User: A leucine on a loop of a Rieske domain-containing protein from Cytophagales touches CDR1, CDR3 and the framework of a nanobody designed against it.

The target is: MEEIILFNNRVQLMEQVKERSIVTIAIGPKKYCLTRVGEDVFVFESKCPHFDHPMNDAKVSPLGKVTCTWHNYQFDLNHGKETENRCRSLKTRKAYWNPSGQLAVQL

The starting nanobody is: QVQLQESGGGLVQAGGSLRLSCAASGNSVSSYNMGWYRQAPGKEREFVAAIYRSGSTRYADSVKGRFTISRDNAKNTVYLQMNSLKPEDTAVYYCASSSGDYWGQGTQVTVSS

Structure prediction before any mutation:
Amino acid sequence: MEEIILFNNRVQLMEQVKERSIVTIAIGPKKYCLTRVGEDVFVFESKCPHFDHPMNDAKVSPLGKVTCTWHNYQFDLNHGKETENRCRSLKTRKAYWNPSGQLAVQL
Amino acid sequence: QVQLQESGGGLVQAGGSLRLSCAASGNSVSSYNMGWYRQAPGKEREFVAAIYRSGSTRYADSVKGRFTISRDNAKNTVYLQMNSLKPEDTAVYYCASSSGDYWGQGTQVTVSS
């Protein structure tokens, strides 16, 4: 399994990703969305499971729910589960701080 | 499926303390982000505090240093310890979970001068 480095340290993360903002990142050949809520980082697929609306313009709540702006479907960022079970879960990737202090994800 | 029940509100003098409780059923409080919001009459509901799945916490600037959120996984309950209460803390307090788009009934906190 290959480890992909997303950010080199916490300072870089905080400078490039504001609280509850969404940035687009690459993990191998695929693009994902990344946000942070407090000190927790969440990585998720770039398109809404319902109708593939881009998630880069979604809204992130202080509790770590992401809302697609088209039909207002909401997903818990811990598991990707849609709050009313109306569609498949939003695919997520686990981001972690590795021993070198870098924010990483498994490919 | 998840139900949230707030309790512990009441009338308290400025400078006093209260502890709010949120009993959850349906899902574990340790599996989702949990938090508190509040709404004063004529104002929008505002964020107060959160405890995340990771155990990290965050607070609105207006309550930092005075309020503490915690959870007891064995009781499936989240707490908000409110110290040094001020009249501007007067509101209905709501527990919330990242697992759904629902609110409890709320518990009234009234801080008199």

What surrounds that leucine?

Reply: It is the target's Leu63, beside Pro62 and near strands carrying Asp40, Lys65 and Asp76. Every structure and effect here is computed by a prediction model, with no binding measured. Nanobody numbering is sequential, and the baseline is the best design so far.

User: The nanobody's Asn33, in CDR1, hydrogen-bonds to the target's Asn78 and Leu63 backbone, while Ser56, in CDR2, bonds to Asp40. What do asparagine 33 to histidine and serine 56 to asparagine do to binding?

Reply: Predicted binding becomes much weaker, and the model cannot place the nanobody reliably. Both replacements are larger and may not fit those bonds, but either could be responsible.

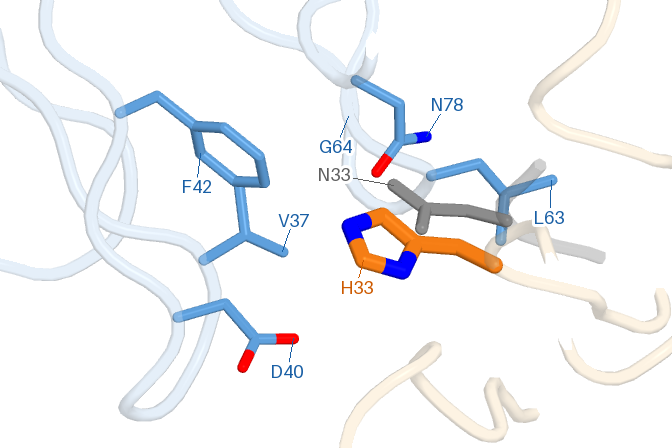
Asparagine 33 to histidine near the target's Leu63 and Asn78, with the old side chain gray, the new orange and target residues blue. In every panel, a dashed line is a polar contact in that particular model; the text counts only contacts that most of the models share.

User: Arg53, in CDR2, rests against the target's Asn78. Would arginine 53 to glycine bind better or worse than the baseline?

Reply: Worse, by prediction. Glycine makes no lasting contact, and the nanobody's Asp101 stops packing against the target's Gln74. Arginine's long side chain probably provides useful contact surface.

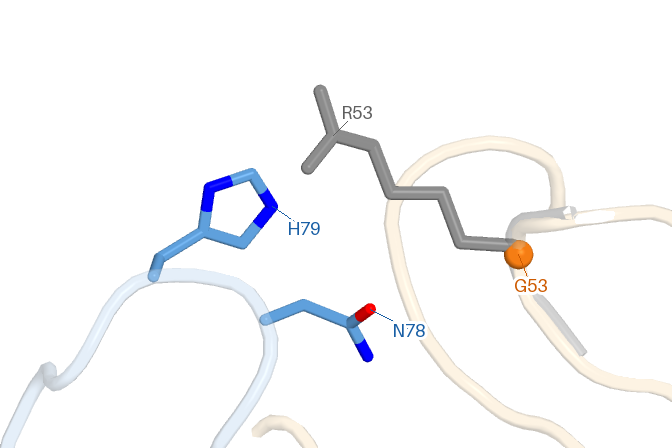
Arginine 53 to glycine beside the target's Asn78 and His79.

User: Tyr32, in CDR1, lies against the target's Asp76 and His79. Would tyrosine 32 to tryptophan strengthen the grip?

Reply: Yes, modelled binding strengthens, making this the baseline. Tryptophan keeps both contacts and reaches Lys81, so its broader ring probably covers this patch better. The nanobody's Tyr52 also gains contacts with the target's Phe42, Pro62 and Gly64, though its Asp101 lets go of Gln74 and its Arg58 of Gly38.

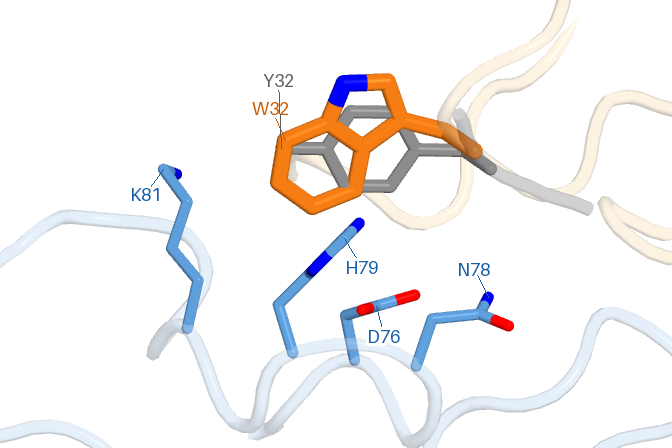
Tyrosine 32 to tryptophan among the target's Asp76, His79 and Lys81.

User: Ser97, in CDR3, only grazes the target's Leu63 and Lys65. What follows from serine 97 to leucine?

Reply: Binding is expected to weaken. Leucine makes no closer contact, while the nanobody's Ser98 shifts its packing from the target's Asp76 to Leu63. The added bulk may disturb the loop.

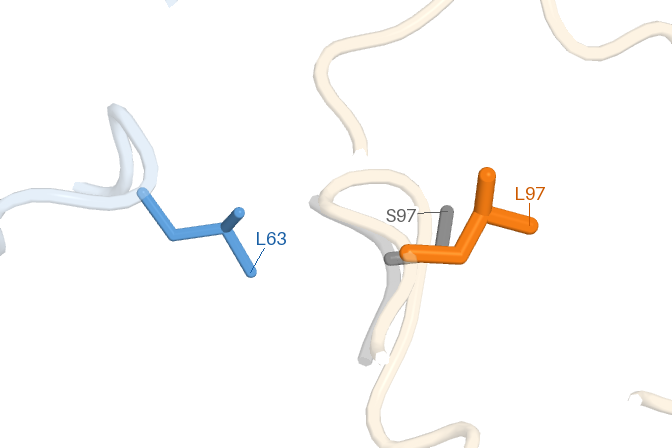
Serine 97 to leucine near the target's Leu63.

User: In CDR3, Gly100 bonds through its backbone to the target's Lys65, and Asp101 sits near Glu84. How does a design with glycine 100 to asparagine and aspartate 101 to asparagine compare?

Reply: It is predicted to bind better, and both mutations join the baseline. Asn100 keeps the backbone bond, while Asn101 hydrogen-bonds to the target's Lys65, Thr83 and Glu84. Replacing a repelling negative charge with an amide that donates hydrogen bonds plausibly helps, although the two mutations cannot be credited separately.

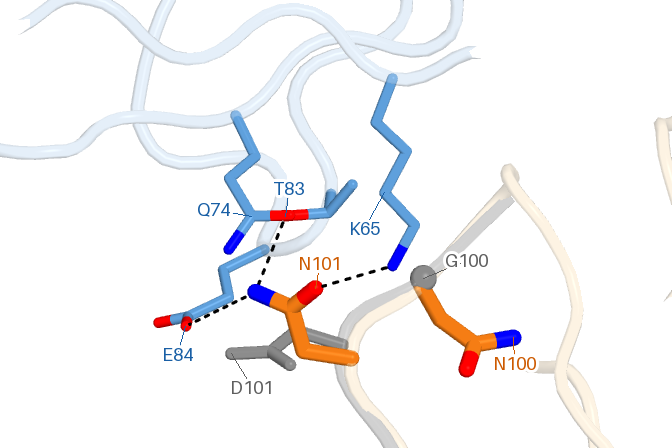
Glycine 100 and aspartate 101, each to asparagine, near the target's Lys65, Thr83 and Glu84.

User: Tyr52, in CDR2, packs against the target's Val37, Asp40, Phe42, Pro62, Leu63 and Gly64, and bonds to the Pro62 and Gly64 backbone. Would tyrosine 52 to phenylalanine tighten the hold?

Reply: Yes, computed binding strengthens, and phenylalanine is carried forward. The ring keeps its packing without the hydrogen bonds. In this largely nonpolar pocket, burying a hydroxyl may cost more than those bonds repay. The nanobody's Asn101 meanwhile packs against the target's Glu84 and loses its bonds to Lys65 and Thr83.

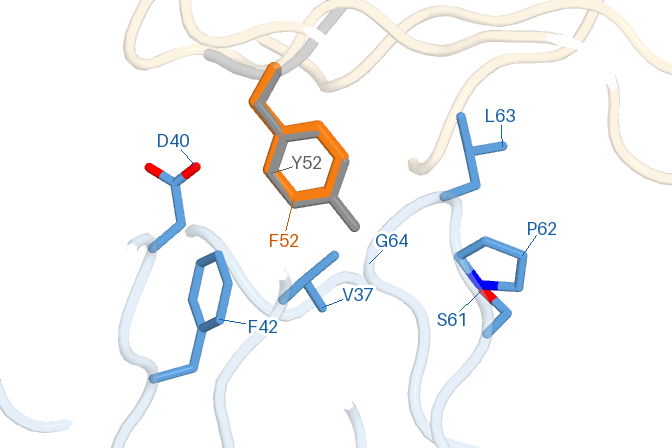
Tyrosine 52 to phenylalanine among the target's Val37, Phe42, Pro62 and Leu63.

User: Phe52 now occupies that pocket, and CDR3's Ser98 touches the target's Lys65 and bonds to Asp76. What is the effect of phenylalanine 52 to isoleucine with serine 98 to alanine?

Reply: Predicted binding becomes far weaker, with no dependable pose. Branched isoleucine may fill the pocket less well than a flat ring, and alanine has no hydroxyl for Asp76. Both could contribute.

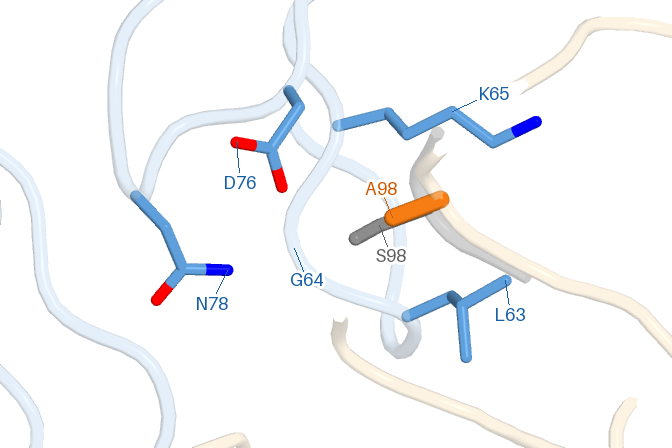
Serine 98 to alanine, laid onto the earlier pose, near the target's Lys65 and Asp76.

User: The nanobody's Asn101 touches the target's Thr83 and bonds to Glu84. Would asparagine 101 to aspartate, with phenylalanine 52 to lysine in the pocket, bind better or worse?

Reply: Far worse in the model, which finds no convincing arrangement. In the baseline pose, lysine would bring charge among nonpolar residues and aspartate would again face Glu84. Either could explain the loss.

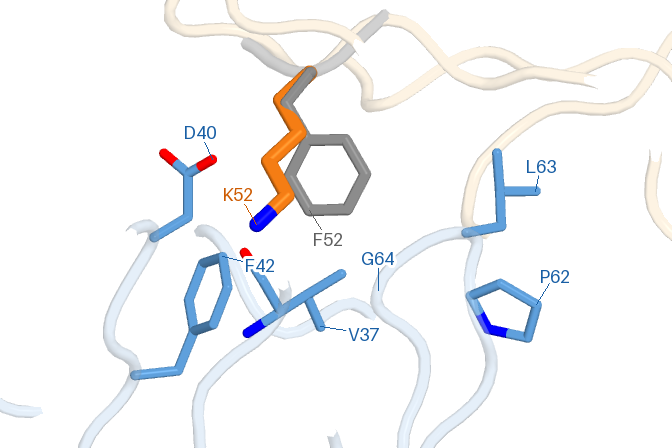
Phenylalanine 52 to lysine, laid onto the earlier pose, near the target's Val37, Asp40 and Phe42.

User: The nanobody's Ser56 and Asn101 bond to the target's Asp40 and Glu84, respectively. Would serine 56 to valine with asparagine 101 to leucine improve the grip?

Reply: No, the predicted grip weakens greatly. Valine only brushes Asp40, and leucine lies against Gln74 and Glu84 without bonding. Both acidic groups lose a hydrogen-bond partner, which nonpolar contact apparently cannot replace.

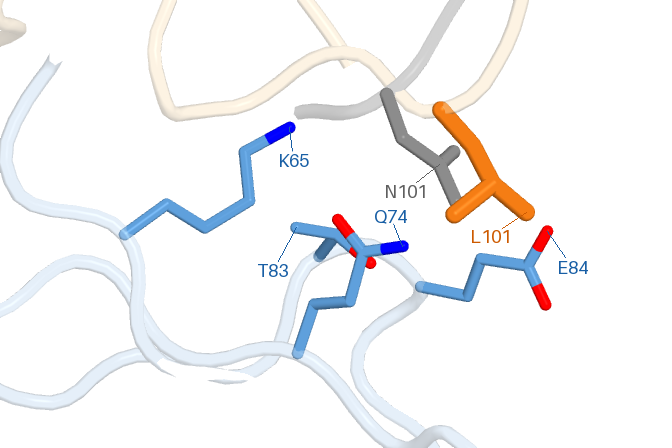
Asparagine 101 to leucine near the target's Gln74, Thr83 and Glu84.

User: The nanobody's Asn33 and Phe52 both touch the target's Leu63, with Asn33 also bonding to Asn78. What happens with asparagine 33 to lysine and phenylalanine 52 to leucine?

Reply: Computed binding falls sharply, and the pose becomes uncertain. Lysine may be too long to reproduce asparagine's bonds, and leucine offers less surface than the ring. Their effects cannot be separated.

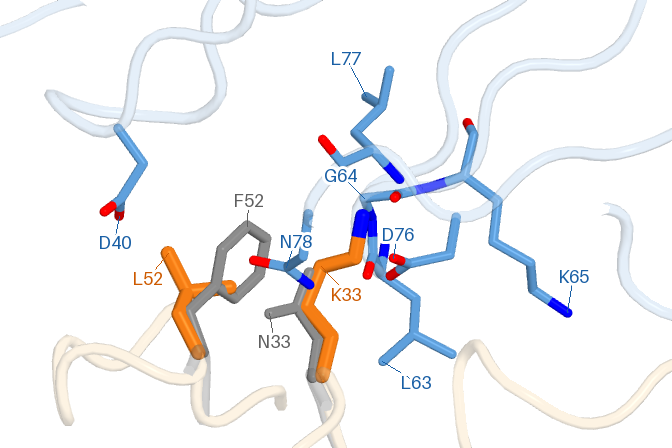
Asparagine 33 to lysine and phenylalanine 52 to leucine, laid onto the earlier pose, around the target's Leu63 and Asn78.

User: In CDR3, Ser97 skims the target's Leu63 and Lys65, and Ser98 bonds to Asp76. Is serine 97 to leucine with serine 98 to alanine better or worse than the baseline?

Reply: It is expected to bind worse. Leu97 remains peripheral, and Ala98 touches the target's Leu63 instead of Lys65 and Asp76. The nanobody's Asn101 gains a bond to Gln74 but stops packing on Glu84. Losing the Asp76 bond may hurt, but Leu97 alone was already unfavorable on an earlier baseline.

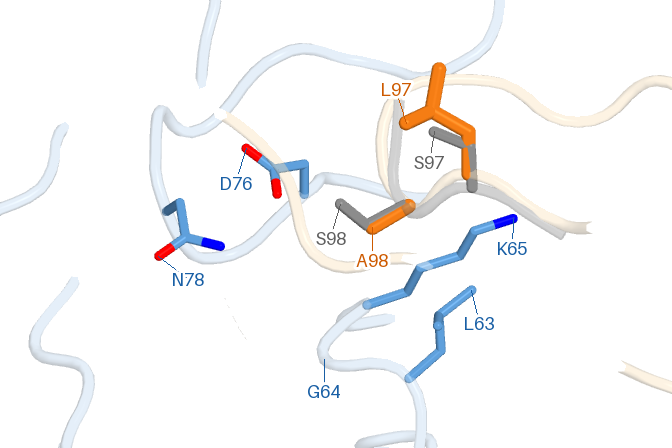
Serine 97 to leucine and serine 98 to alanine near the target's Leu63, Lys65 and Asp76.

User: Ala50, in CDR2, lightly touches the target's Pro62 and Leu63. Would alanine 50 to valine strengthen the hold?

Reply: No, modelled binding weakens. Valine packs against Leu63, but the nanobody's Asn33 and Phe52 lose contact with that leucine, and Phe52 also leaves Gly64. The larger side chain seems to hold the target's loop away from its other partners.

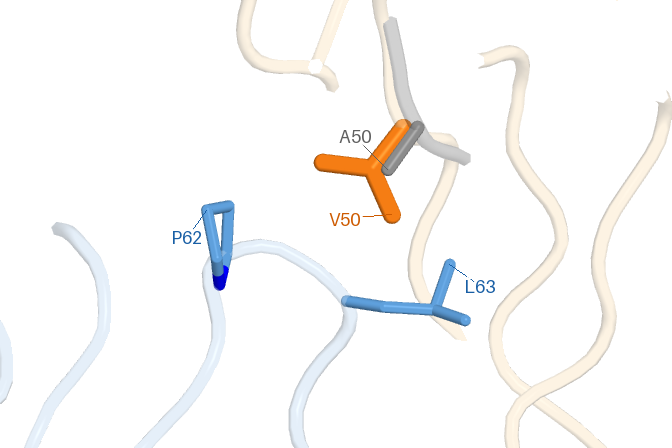
Alanine 50 to valine beside the target's Pro62 and Leu63.

User: At that same light contact, what does alanine 50 to phenylalanine do?

Reply: Predicted binding becomes much weaker. The nanobody adopts a different pose, with Phe50 against the target's Ile27 and Gly28. The original interface probably has no room for the ring.

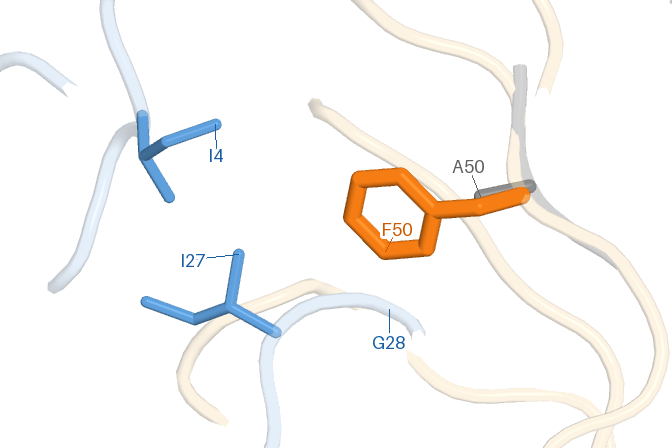
Alanine 50 to phenylalanine near the target's Ile27 and Gly28, with the old nanobody laid onto the new pose.

User: Would alanine 50 to lysine, again beside the target's Pro62 and Leu63, bind better or worse?

Reply: Far worse, by prediction, and no trustworthy pose emerges. Limited space would account for all three replacements, with lysine adding a charge beside nonpolar residues.

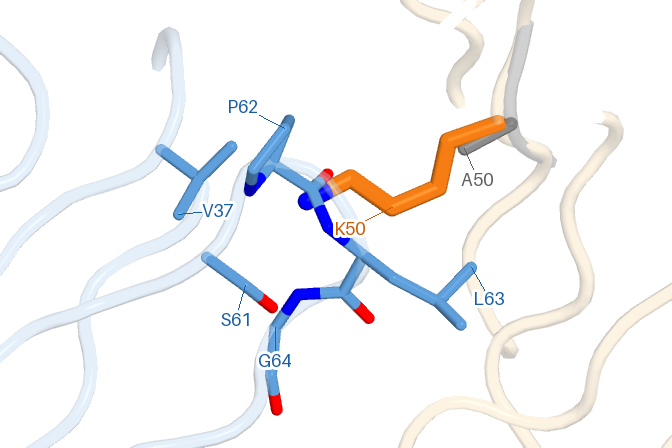
Alanine 50 to lysine, laid onto the earlier pose, near the target's Pro62 and Leu63.

User: The nanobody's Ser56 bonds to the target's Asp40. Would serine 56 to tyrosine strengthen the grip?

Reply: No, the computed grip weakens. Tyrosine lies against the target's Val37 and Gly38 and gives up the bond. The nanobody's Phe52 also loses contact with Asp40, although its Arg58 gains Pro62. A short hydroxyl side chain seems to suit Asp40, consistent with the designs containing asparagine or valine here.

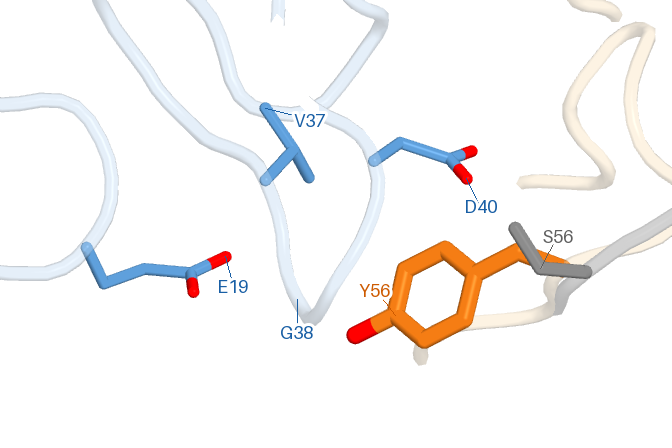
Serine 56 to tyrosine near the target's Val37, Gly38 and Asp40.

User: The nanobody's Asn33 bonds to the target's Leu63 and Asn78, while CDR3's Tyr102 grazes Thr83. How do asparagine 33 to alanine and tyrosine 102 to phenylalanine affect binding?

Reply: It is predicted to become far weaker. Ala33 still touches Leu63 but forms neither bond, and Phe102 makes no consistent contact. The missing bonds are the likelier cause, though position 33 never changes alone.

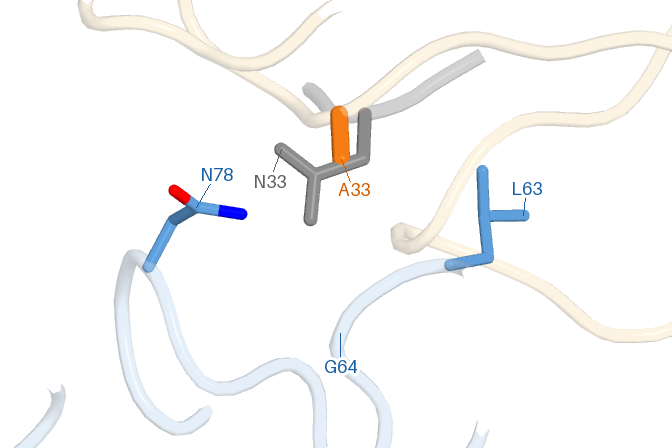
Asparagine 33 to alanine near the target's Leu63 and Asn78.

User: Ser54, in CDR2, bonds to the target's Asp40, and CDR3's Asn101 to Glu84. Would serine 54 to histidine with asparagine 101 to glutamine bind better or worse?

Reply: Worse, according to the model. Histidine finds no stable partner. The longer glutamine touches the target's Gln74, Thr83 and Glu84, but bonds to Thr83 instead of Glu84. Either lost bond could matter.

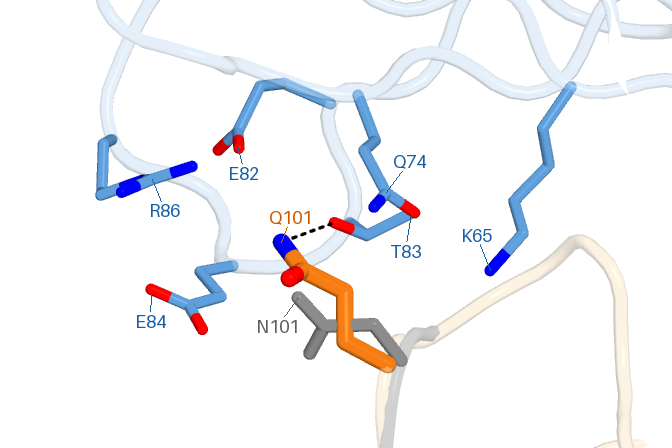
Asparagine 101 to glutamine near the target's Gln74, Thr83 and Glu84.

User: Which design is best overall?

Reply: The one combining tyrosine 32 to tryptophan, tyrosine 52 to phenylalanine, glycine 100 to asparagine and aspartate 101 to asparagine. It is predicted to bind far better than the starting nanobody, with a confidently modelled interface.

Its sequence is: QVQLQESGGGLVQAGGSLRLSCAASGNSVSSWNMGWYRQAPGKEREFVAAIFRSGSTRYADSVKGRFTISRDNAKNTVYLQMNSLKPEDTAVYYCASSSNNYWGQGTQVTVSS

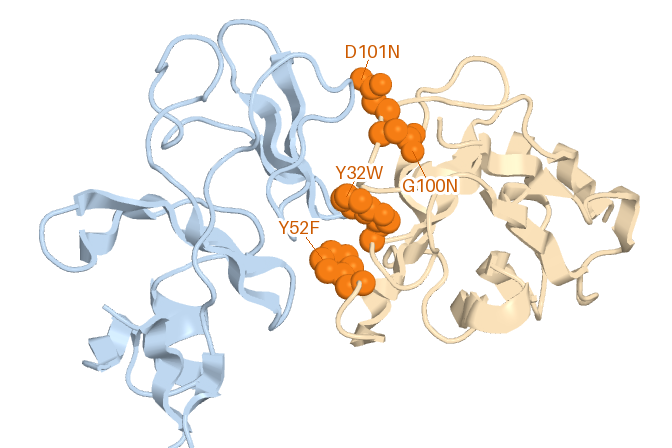
The final complex, with the target pale blue, the nanobody pale orange and side chains that differ from the start as orange spheres.

User: What does this target want from a binder?

Reply: The predictions favor aromatic packing surrounded by short polar side chains. The nanobody's Phe52 fills the pocket between the target's Val37, Phe42 and Pro62 to Gly64, and its Trp32 covers Asp76 and Lys81. Its Arg53 supplies contact with Asn78. Its Phe47 against Pro62 and its Arg58 salt bridge to Glu19 are also present, though never varied.

The target's acidic residues appear to prefer neutral hydrogen-bond donors: the nanobody's Ser54 and Ser56 for Asp40, Ser98 for Asp76, and Asn101 for Glu84. The nanobody's Asn33 bridges the Leu63 backbone and Asn78. Much of the support for these polar positions comes from paired mutations, so their individual importance is less certain.

In the nanobody, the predictions argue against added bulk at 50, 56 and 97, and against removing the side chain at 53. More tentatively, they disfavor giving up the ring at 52, placing negative charge at 101, and trading hydrogen bonds to the target's acids for nonpolar contact.